The target was a LytR/AlgR family response regulator transcription factor from Arcicella. Its binding site comprised several strands and their adjoining loops, and the binder was an 85-residue miniprotein.

Target sequence: MKNQKDSEREIVNVGVDKIEVSDIVMLQATINYTIIYMNNGKQYLSAKTIKSYETLCKKESFLRIHRSYIINSEYLTDYSFVNSYVILSNTMKASISRRCRNQFKMYYVQRKKRMATQK

Starting binder sequence: SLDEFAERIKRELKRLAPGARVVSESDEDDYEFYVKYSESSSSSSSSSSSAGGARPIRIVIVFPRDGPPSFEDLIEQVREMLRNQ

The predicted pose of the binder on its target:
Amino acid sequence: MKNQKDSEREIVNVGVDKIEVSDIVMLQATINYTIIYMNNGKQYLSAKTIKSYETLCKKESFLRIHRSYIINSEYLTDYSFVNSYVILSNTMKASISRRCRNQFKMYYVQRKKRMATQK
Amino acid sequence: SLDEFAERIKRELKRLAPGARVVSESDEDDYEFYVKYSESSSSSSSSSSSAGGARPIRIVIVFPRDGPPSFEDLIEQVREMLRNQ
């Protein structure tokens, strides 16, 4: 039975594909679809709502920062505090909602501290 | 109507990505389309052979066999995804 740590770690089903969660850069909601952006440039256009993917946020690296965005902070490359958005490794920009602003700022500061000490 | 809908999608995907191969497959609940470019490799940015390898542009469209909520919206989203490549 591997329904605890292993499920937290690894796989989400998108149609017939089983994809590794660590390969996801971000998810973006549209009116009727969710776009899932992968680290290899592959993109999934899913007819499921972004809410159906919120279980990804059980992992510490995944953050719902906007009603339209779930990001994987492992791919975070930049953050604009003034304009309230982040940039991911695929060069995409994702807005941070007002409700998430302070929480994300605290997260980002701690992340930078961790990366500076760990190298 | 299921096969008819899939045929419409394939036709529009080929219009949107004329240099691409469109492949489809399905299971009991979902229908998937893959857009694969065999000619779209750039000469300079994809010159690495041992490190990251080539990154083909690939869009996978997943929806229930009853079809997407809006065909026109689906096609517009795919158009936007291809434009951002």

The site included the target segments Val14 to Asp17, Thr30 to Ile35 and Asn40 to Lys48. All structures and binding effects described here were computed, and none was measured. Each variant carried binder mutations made on the current lead, the best design up to that point, and was compared with it.

## Variant 1: R58A

Arg58 lay in the binder's third strand and had no assignable contacts, because the starting design could not be placed reliably on the target. With R58A present, the binder's hold was predicted to tighten, and the variant became the current lead. Ala58 formed a main-chain hydrogen bond with target Gln43. Removing a long, charged side chain may have let the strands approach and pair.

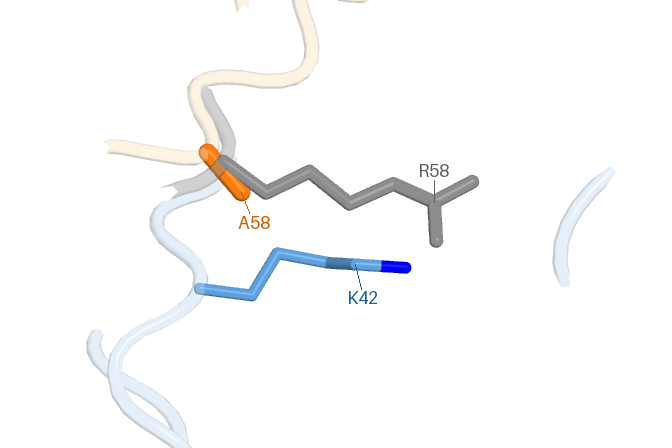
R58A near target Lys42, with the old side chain in gray, the new one in orange and target residues in blue. The close-ups each come from a single predicted structure, whose polar contacts are dashed; the text counts only contacts that most of the models share.

## Variant 2: D73E

Asp73, in the binder's second helix, grazed target Asn32 and Tyr33. Following D73E, predicted binding was reduced, and the mutation was set aside. No reliable binding geometry remained, so contacts could not explain why a longer acidic side chain was unfavorable in this background.

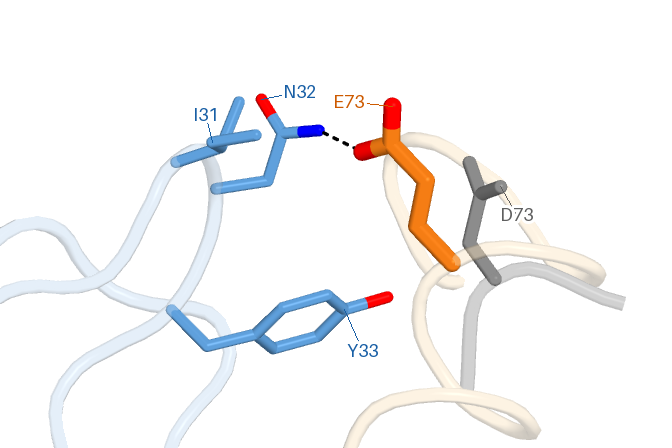
D73E beside target Ile31, Asn32 and Tyr33.

## Variant 3: I59H+F63D

In the binder's third strand, Ile59 and Phe63 made marginal contact with target Gln43 and Ala47, respectively. The I59H+F63D variant was modelled as a far weaker binder than the current lead and was discarded. It had no well-defined placement. These hydrophobic residues may have supported the binder's own core, where polar replacements would be costly.

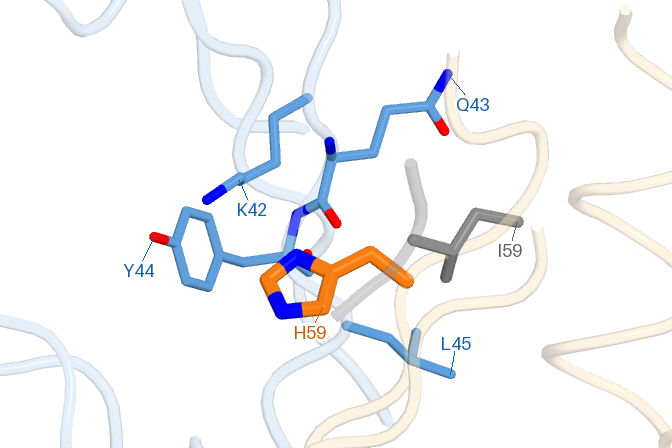
I59H, superimposed on the earlier design's pose, with target Lys42 to Leu45.

## Variant 4: I61L+M81V

Binder Ile61, in the third strand, rested on target Leu45, while Met81, in the second helix, covered target Ile35, Gln43 and Leu45. With I61L+M81V, the hold was predicted to loosen greatly, and neither mutation was kept. The complex was no longer reliably defined. Valine may have been too short to reach this largely hydrophobic patch, although the effect of I61L was not separated.

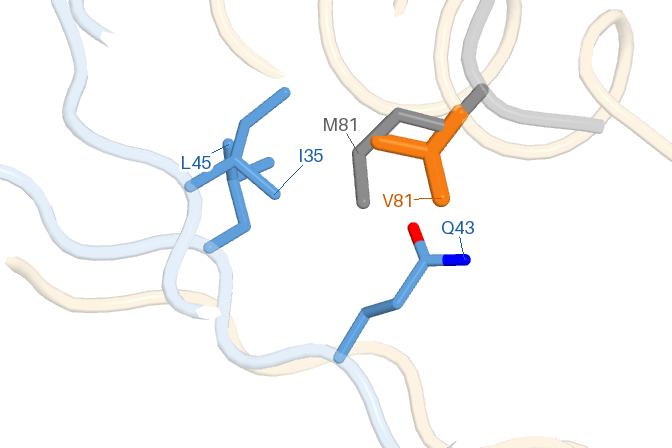
M81V, superimposed on the earlier design's pose, with target Ile35, Gln43 and Leu45.

## Variant 5: V60T+V62T

Binder Val60 lay against target Lys42 and Tyr44, and binder Val62 against target Val14 and Gly15. Their backbones paired the third strand with target Gln43, Leu45 and Ala47. Following V60T+V62T, computed binding was sharply reduced, and the lead stood. No dependable pose emerged. Threonine resembles valine in shape, which suggested a penalty for burying a hydroxyl at one or both positions.

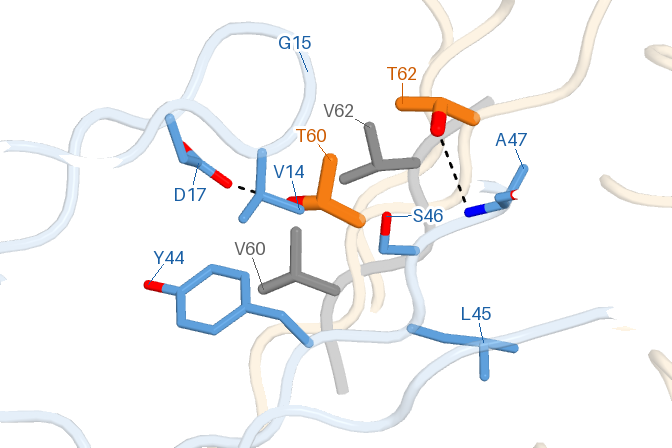
V60T+V62T among target Val14, Gly15, Asp17 and Tyr44 to Ala47.

## Variant 6: E25L+P64L

Glu25, in the binder's first strand, contacted target Val16, and Pro64, in its third, brushed target Ala47. The E25L+P64L variant was predicted to bind far more weakly than the current lead and was dropped. Its position on the target was uncertain. Loss of proline's backbone constraint was one possible cause, but neither mutation was tested alone.

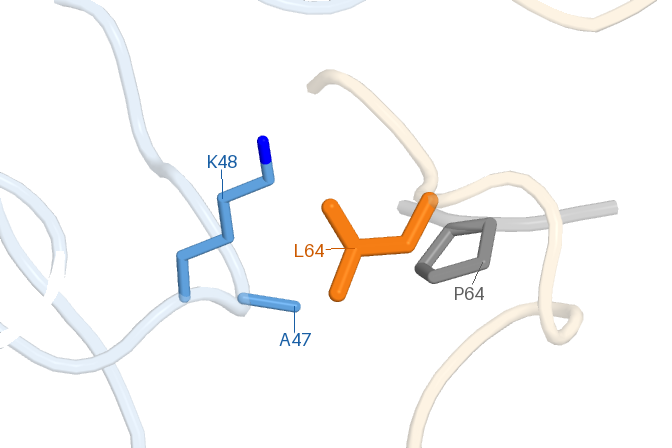
P64L near target Ala47 and Lys48.

## Variant 7: E32S

Glu32, in the binder's second strand, lay against target Val16 and hydrogen-bonded to its backbone, with the similarly charged target Asp17 nearby. Once E32S was present, the predicted hold tightened greatly, and this variant became the lead. Ser32 kept the hydrogen bond, while binder Tyr34 and Pro69 gained packing against target Asp17 and Ala47, respectively. The small, neutral serine probably relieved charge repulsion while preserving the useful polar contact.

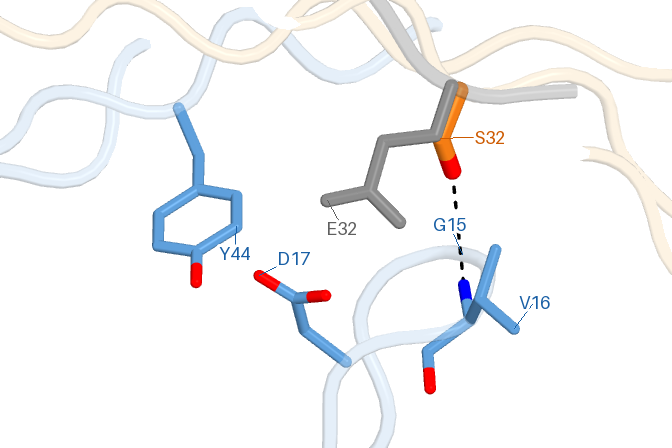
E32S with target Gly15, Val16, Asp17 and Tyr44.

## Variant 8: Y34F+V60L

Tyr34, in the binder's second strand, packed against and hydrogen-bonded to target Asp17, while binder Val60 met target Lys42 and Tyr44. Following Y34F+V60L, predicted binding fell steeply, and the pair was rejected. Phe34 had no persistent target contact. Leu60 retained its backbone pairing but now met target Asp17 and Tyr44, and binder Pro69 left target Ala47. The missing hydroxyl, the bulkier leucine or both could have been responsible.

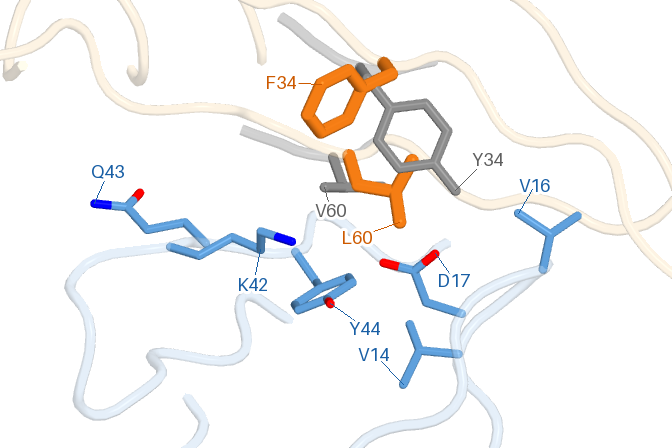
Y34F+V60L with target Val14, Val16, Asp17 and Lys42 to Tyr44.

## Variant 9: P64F

Binder Pro64 made only glancing contact with target Ala47. The P64F variant was computed to be a much weaker binder than the current lead and was not retained. Phe64 reached target Lys48, but binder Pro69 lost its packing with target Ala47, and binder Asp73 its hydrogen bond to target Asn32. As in variant 6, proline may have been needed to shape the chain leaving the third strand.

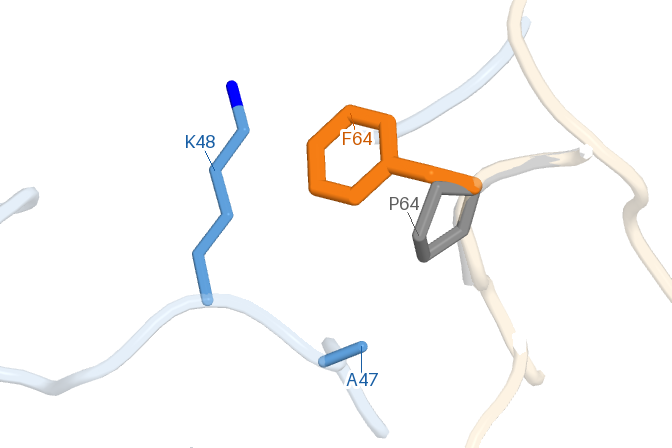
P64F beside target Ala47 and Lys48.

## Variant 10: E25D+D73H

Binder Glu25 rested on target Val16, and binder Asp73 hydrogen-bonded to target Asn32. With E25D+D73H, the hold was expected to stay about the same, so the lead was unchanged. Asp25 and His73 reproduced these contacts, suggesting that the bond to target Asn32 did not require a negative charge.

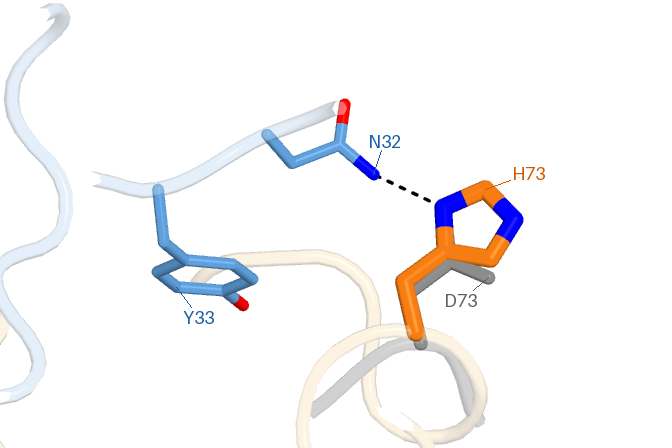
D73H next to target Asn32 and Tyr33.

## Variant 11: V78M

Val78, in the binder's second helix, lightly touched target Leu45. Following V78M, modelled binding was greatly reduced, and valine was retained. Met78 made similarly slight contact, while binder Gln77 lost its packing against target Thr30. The longer side chain may have disturbed the seating of the helix.

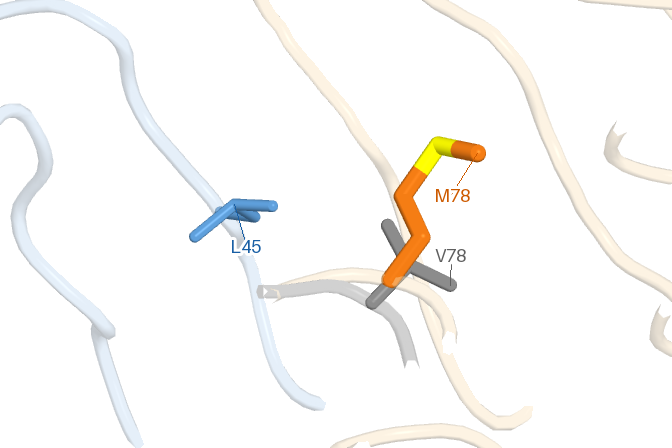
V78M near target Leu45.

## Variant 12: D27N+D73E

Asp27, in the binder's first strand, skimmed target Gly15 and Val16, and binder Asp73 hydrogen-bonded to target Asn32. The D27N+D73E variant was predicted to be a stronger binder than the current lead and replaced it. Asn27 settled against target Val16. Glu73 hydrogen-bonded to target Thr30 and Asn32 and to the backbone of Ile31 and Asn32, and packed along Ile31 to Tyr33.

Because D73E alone had been unfavorable in variant 2, any benefit from its longer reach presumably depended on E32S or D27N. Alternatively, D27N may have supplied the gain by removing negative charge near the target segment bearing Asp17.

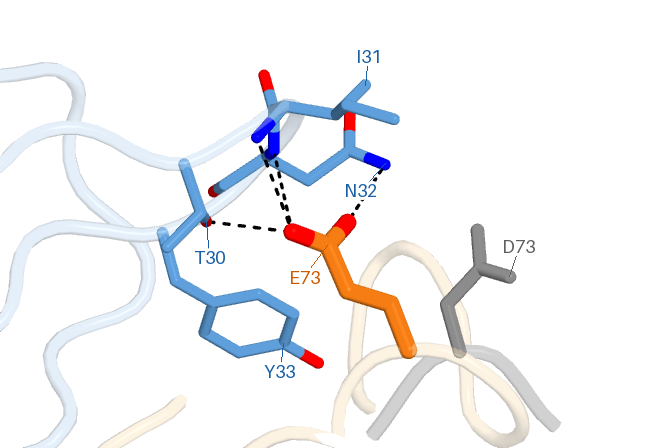
D73E with target Thr30, Ile31, Asn32 and Tyr33.

## Variant 13: E25Q

In the new lead, binder Glu25 only grazed target Val16. With E25Q in place, the predicted hold was essentially unchanged, and the mutation was not adopted. Gln25 packed more fully against that valine, but charge at this position appeared to matter little.

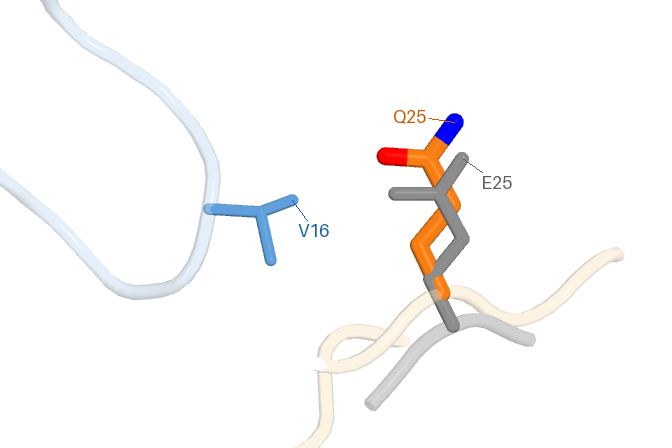
E25Q beside target Val16.

## Variant 14: E39S+G67K

Glu39 and Gly67 occupied binder loops and had no lasting contact with the target. Following E39S+G67K, predicted binding was enhanced, and both mutations were carried forward. Neither new residue engaged the target consistently. Elsewhere, binder Ser32 and Val62 gained packing with target Val16 and Ser46, respectively, and binder Leu74 gained a backbone hydrogen bond to target Tyr33. Packing was lost between binder Asn27 and target Val16, and between binder Pro69 and target Asn32 and Ala47. The benefit was probably indirect, through loop conformation or reduced negative charge, and could not be assigned to either mutation.

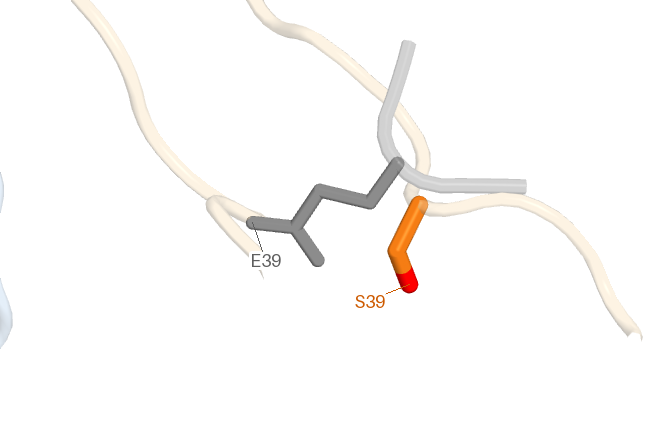
E39S, with no target residue close enough to be drawn.

## Variant 15: P56T+P69Y

In the binder's loops, Pro56 had no stable target contact, whereas Pro69 lay against target Tyr33. The P56T+P69Y variant was modelled as a far weaker binder than the current lead and was discarded. Neither replacement held a target contact, and the contacts gained in variant 14 disappeared. Binder Asn27 and Tyr34 instead met target Val16, and binder Lys67 hydrogen-bonded to the backbone of target Ala47. One or both prolines may have kept the loops in a favorable shape.

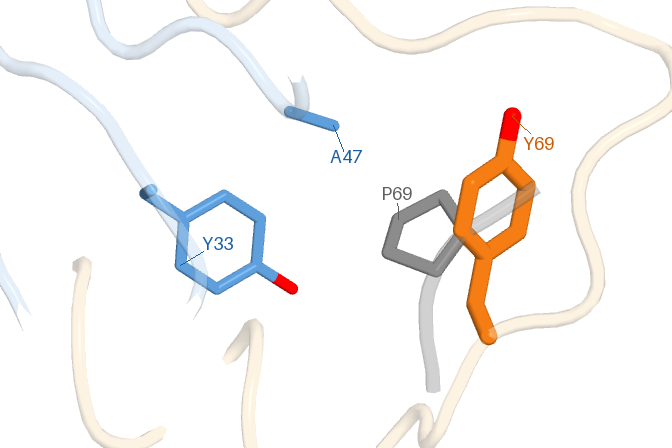
P69Y with target Tyr33 and Ala47.

## Variant 16: V60A+Q77R

Binder Val60 contacted target Lys42 and Tyr44, while Gln77, in the binder's second helix, spanned target Thr30, Tyr33 and Leu45. With V60A+Q77R, the computed hold remained about level, and the lead was kept. Ala60 preserved the strand pairing and contact with target Tyr44, Arg77 still met target Tyr33 and Leu45, and binder Pro69 regained target Ala47. These contacts may have offset the reduced side-chain packing.

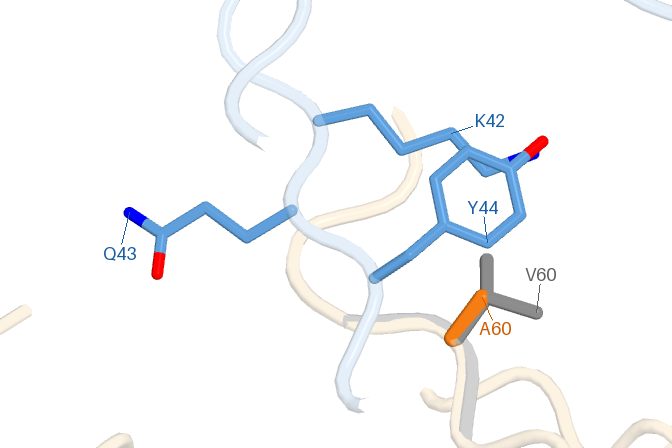
V60A against target Lys42, Gln43 and Tyr44.

## Variant 17: S70D+Q85N

Binder loop residues Ser70 and Gln85 made faint contact with target Tyr33 and Gln43, respectively. Following S70D+Q85N, predicted binding was essentially unaltered, and neither mutation was adopted. Asp70 still brushed target Tyr33, and Asn85 had no persistent partner, consistent with both positions being peripheral.

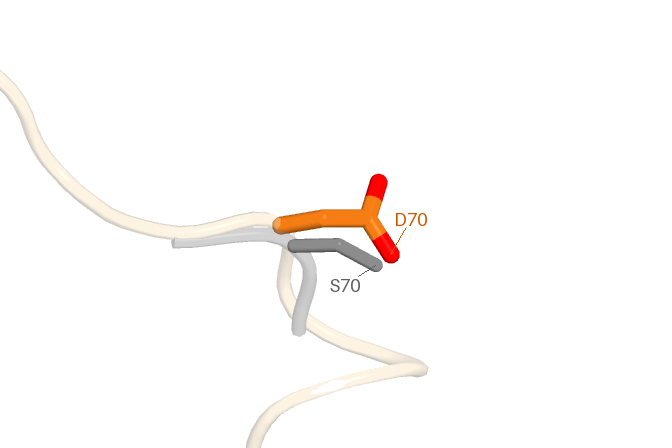
S70D, with no target residue near enough to appear.

## Variant 18: D30E

Asp30, in the binder's second strand, sat against target Gly15. The D30E variant was predicted to be a weaker binder than the current lead and was dropped. Glu30 kept that packing and added a hydrogen bond to the backbone of target Gly15 and a salt bridge with target Lys48. Binder Asn27 gained packing with target Val16, but binder Ser32 lost it, and binder Val62 left target Ser46. The new polar contacts apparently did not compensate for this rearrangement.

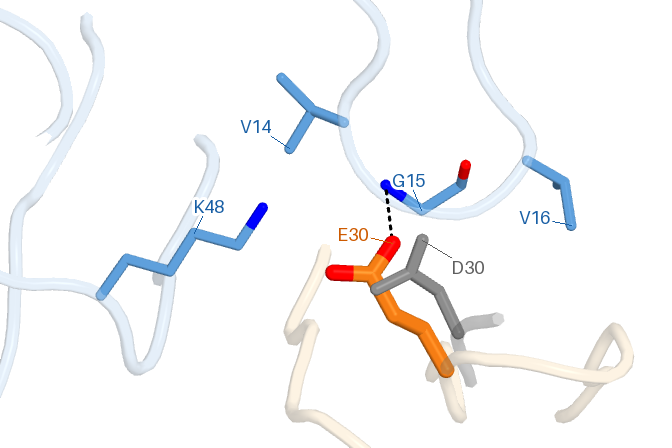
D30E with target Val14, Gly15, Val16 and Lys48.

## Variant 19: S32Y

Binder Ser32 lay against target Val16 and hydrogen-bonded to its backbone. With S32Y present, the hold was predicted to loosen, and serine was retained. Tyr32 covered target Gly15 and Val16 but lacked the hydrogen bond. Binder Glu25, Asp30 and Tyr34 also lost packing with target Val16, Gly15 and Asp17, respectively, suggesting that the bulky ring displaced its neighbors.

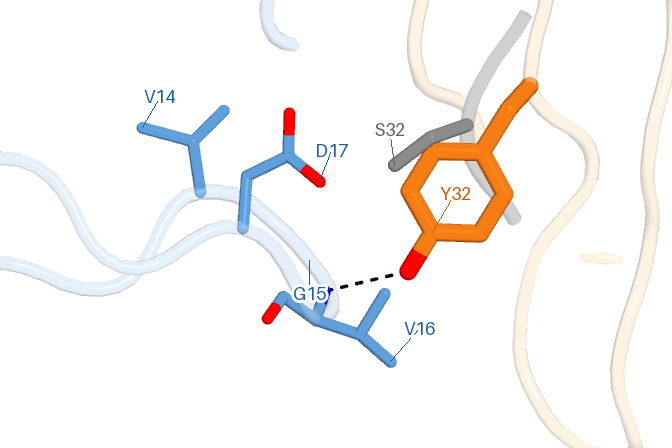
S32Y beside target Val14 to Asp17.

## Interface preferences

The best design was variant 14, which carried D27N+E32S+E39S+R58A+G67K+D73E. It was predicted to bind far better than the starting design, and its interface was modelled with confidence.

Final binder sequence: SLDEFAERIKRELKRLAPGARVVSESNEDDYSFYVKYSSSSSSSSSSSSSAGGARPIAIVIVFPRDKPPSFEELIEQVREMLRNQ

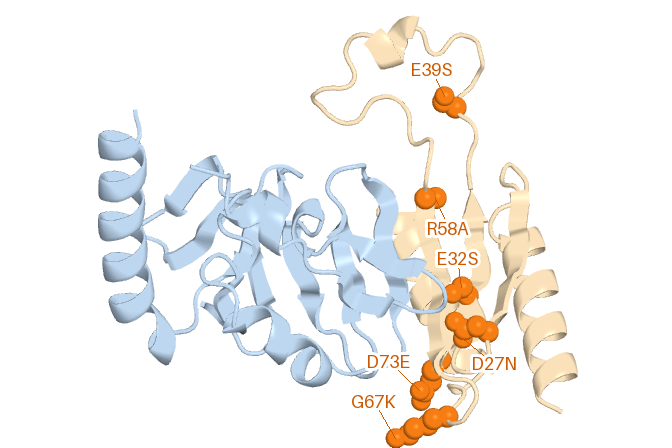
The final complex, with the target in pale blue, the binder in pale orange and side chains that differ from the start as orange spheres.

The predictions favored a binder strand whose backbone, at positions 58, 60 and 62, paired with target Gln43, Leu45 and Ala47. Alanine was preferred to arginine at 58, and compact nonpolar side chains suited 60 and 62. Beside this strand, binder Ile61, Gln77 and Met81 covered the patch around target Leu45, while binder Pro69 and Leu74 met target Tyr33.

Near target Val16 and Asp17, the models favored a small, neutral hydrogen-bonding residue at binder position 32, with Tyr34 providing a hydrogen bond to the aspartate. Binder position 73 supplied a polar partner for target Asn32, although the outcome with glutamate depended on the accompanying mutations.

The predictions disfavored acidic or bulky residues at binder position 32, lengthening of Asp30 or Val78, and replacement of Pro64, even when new contacts appeared. Paired mutations also argued, less specifically, against polar residues at 59, 60, 62 and 63 and against disturbing Tyr34, Ile61, Met81 or the loop prolines 56 and 69.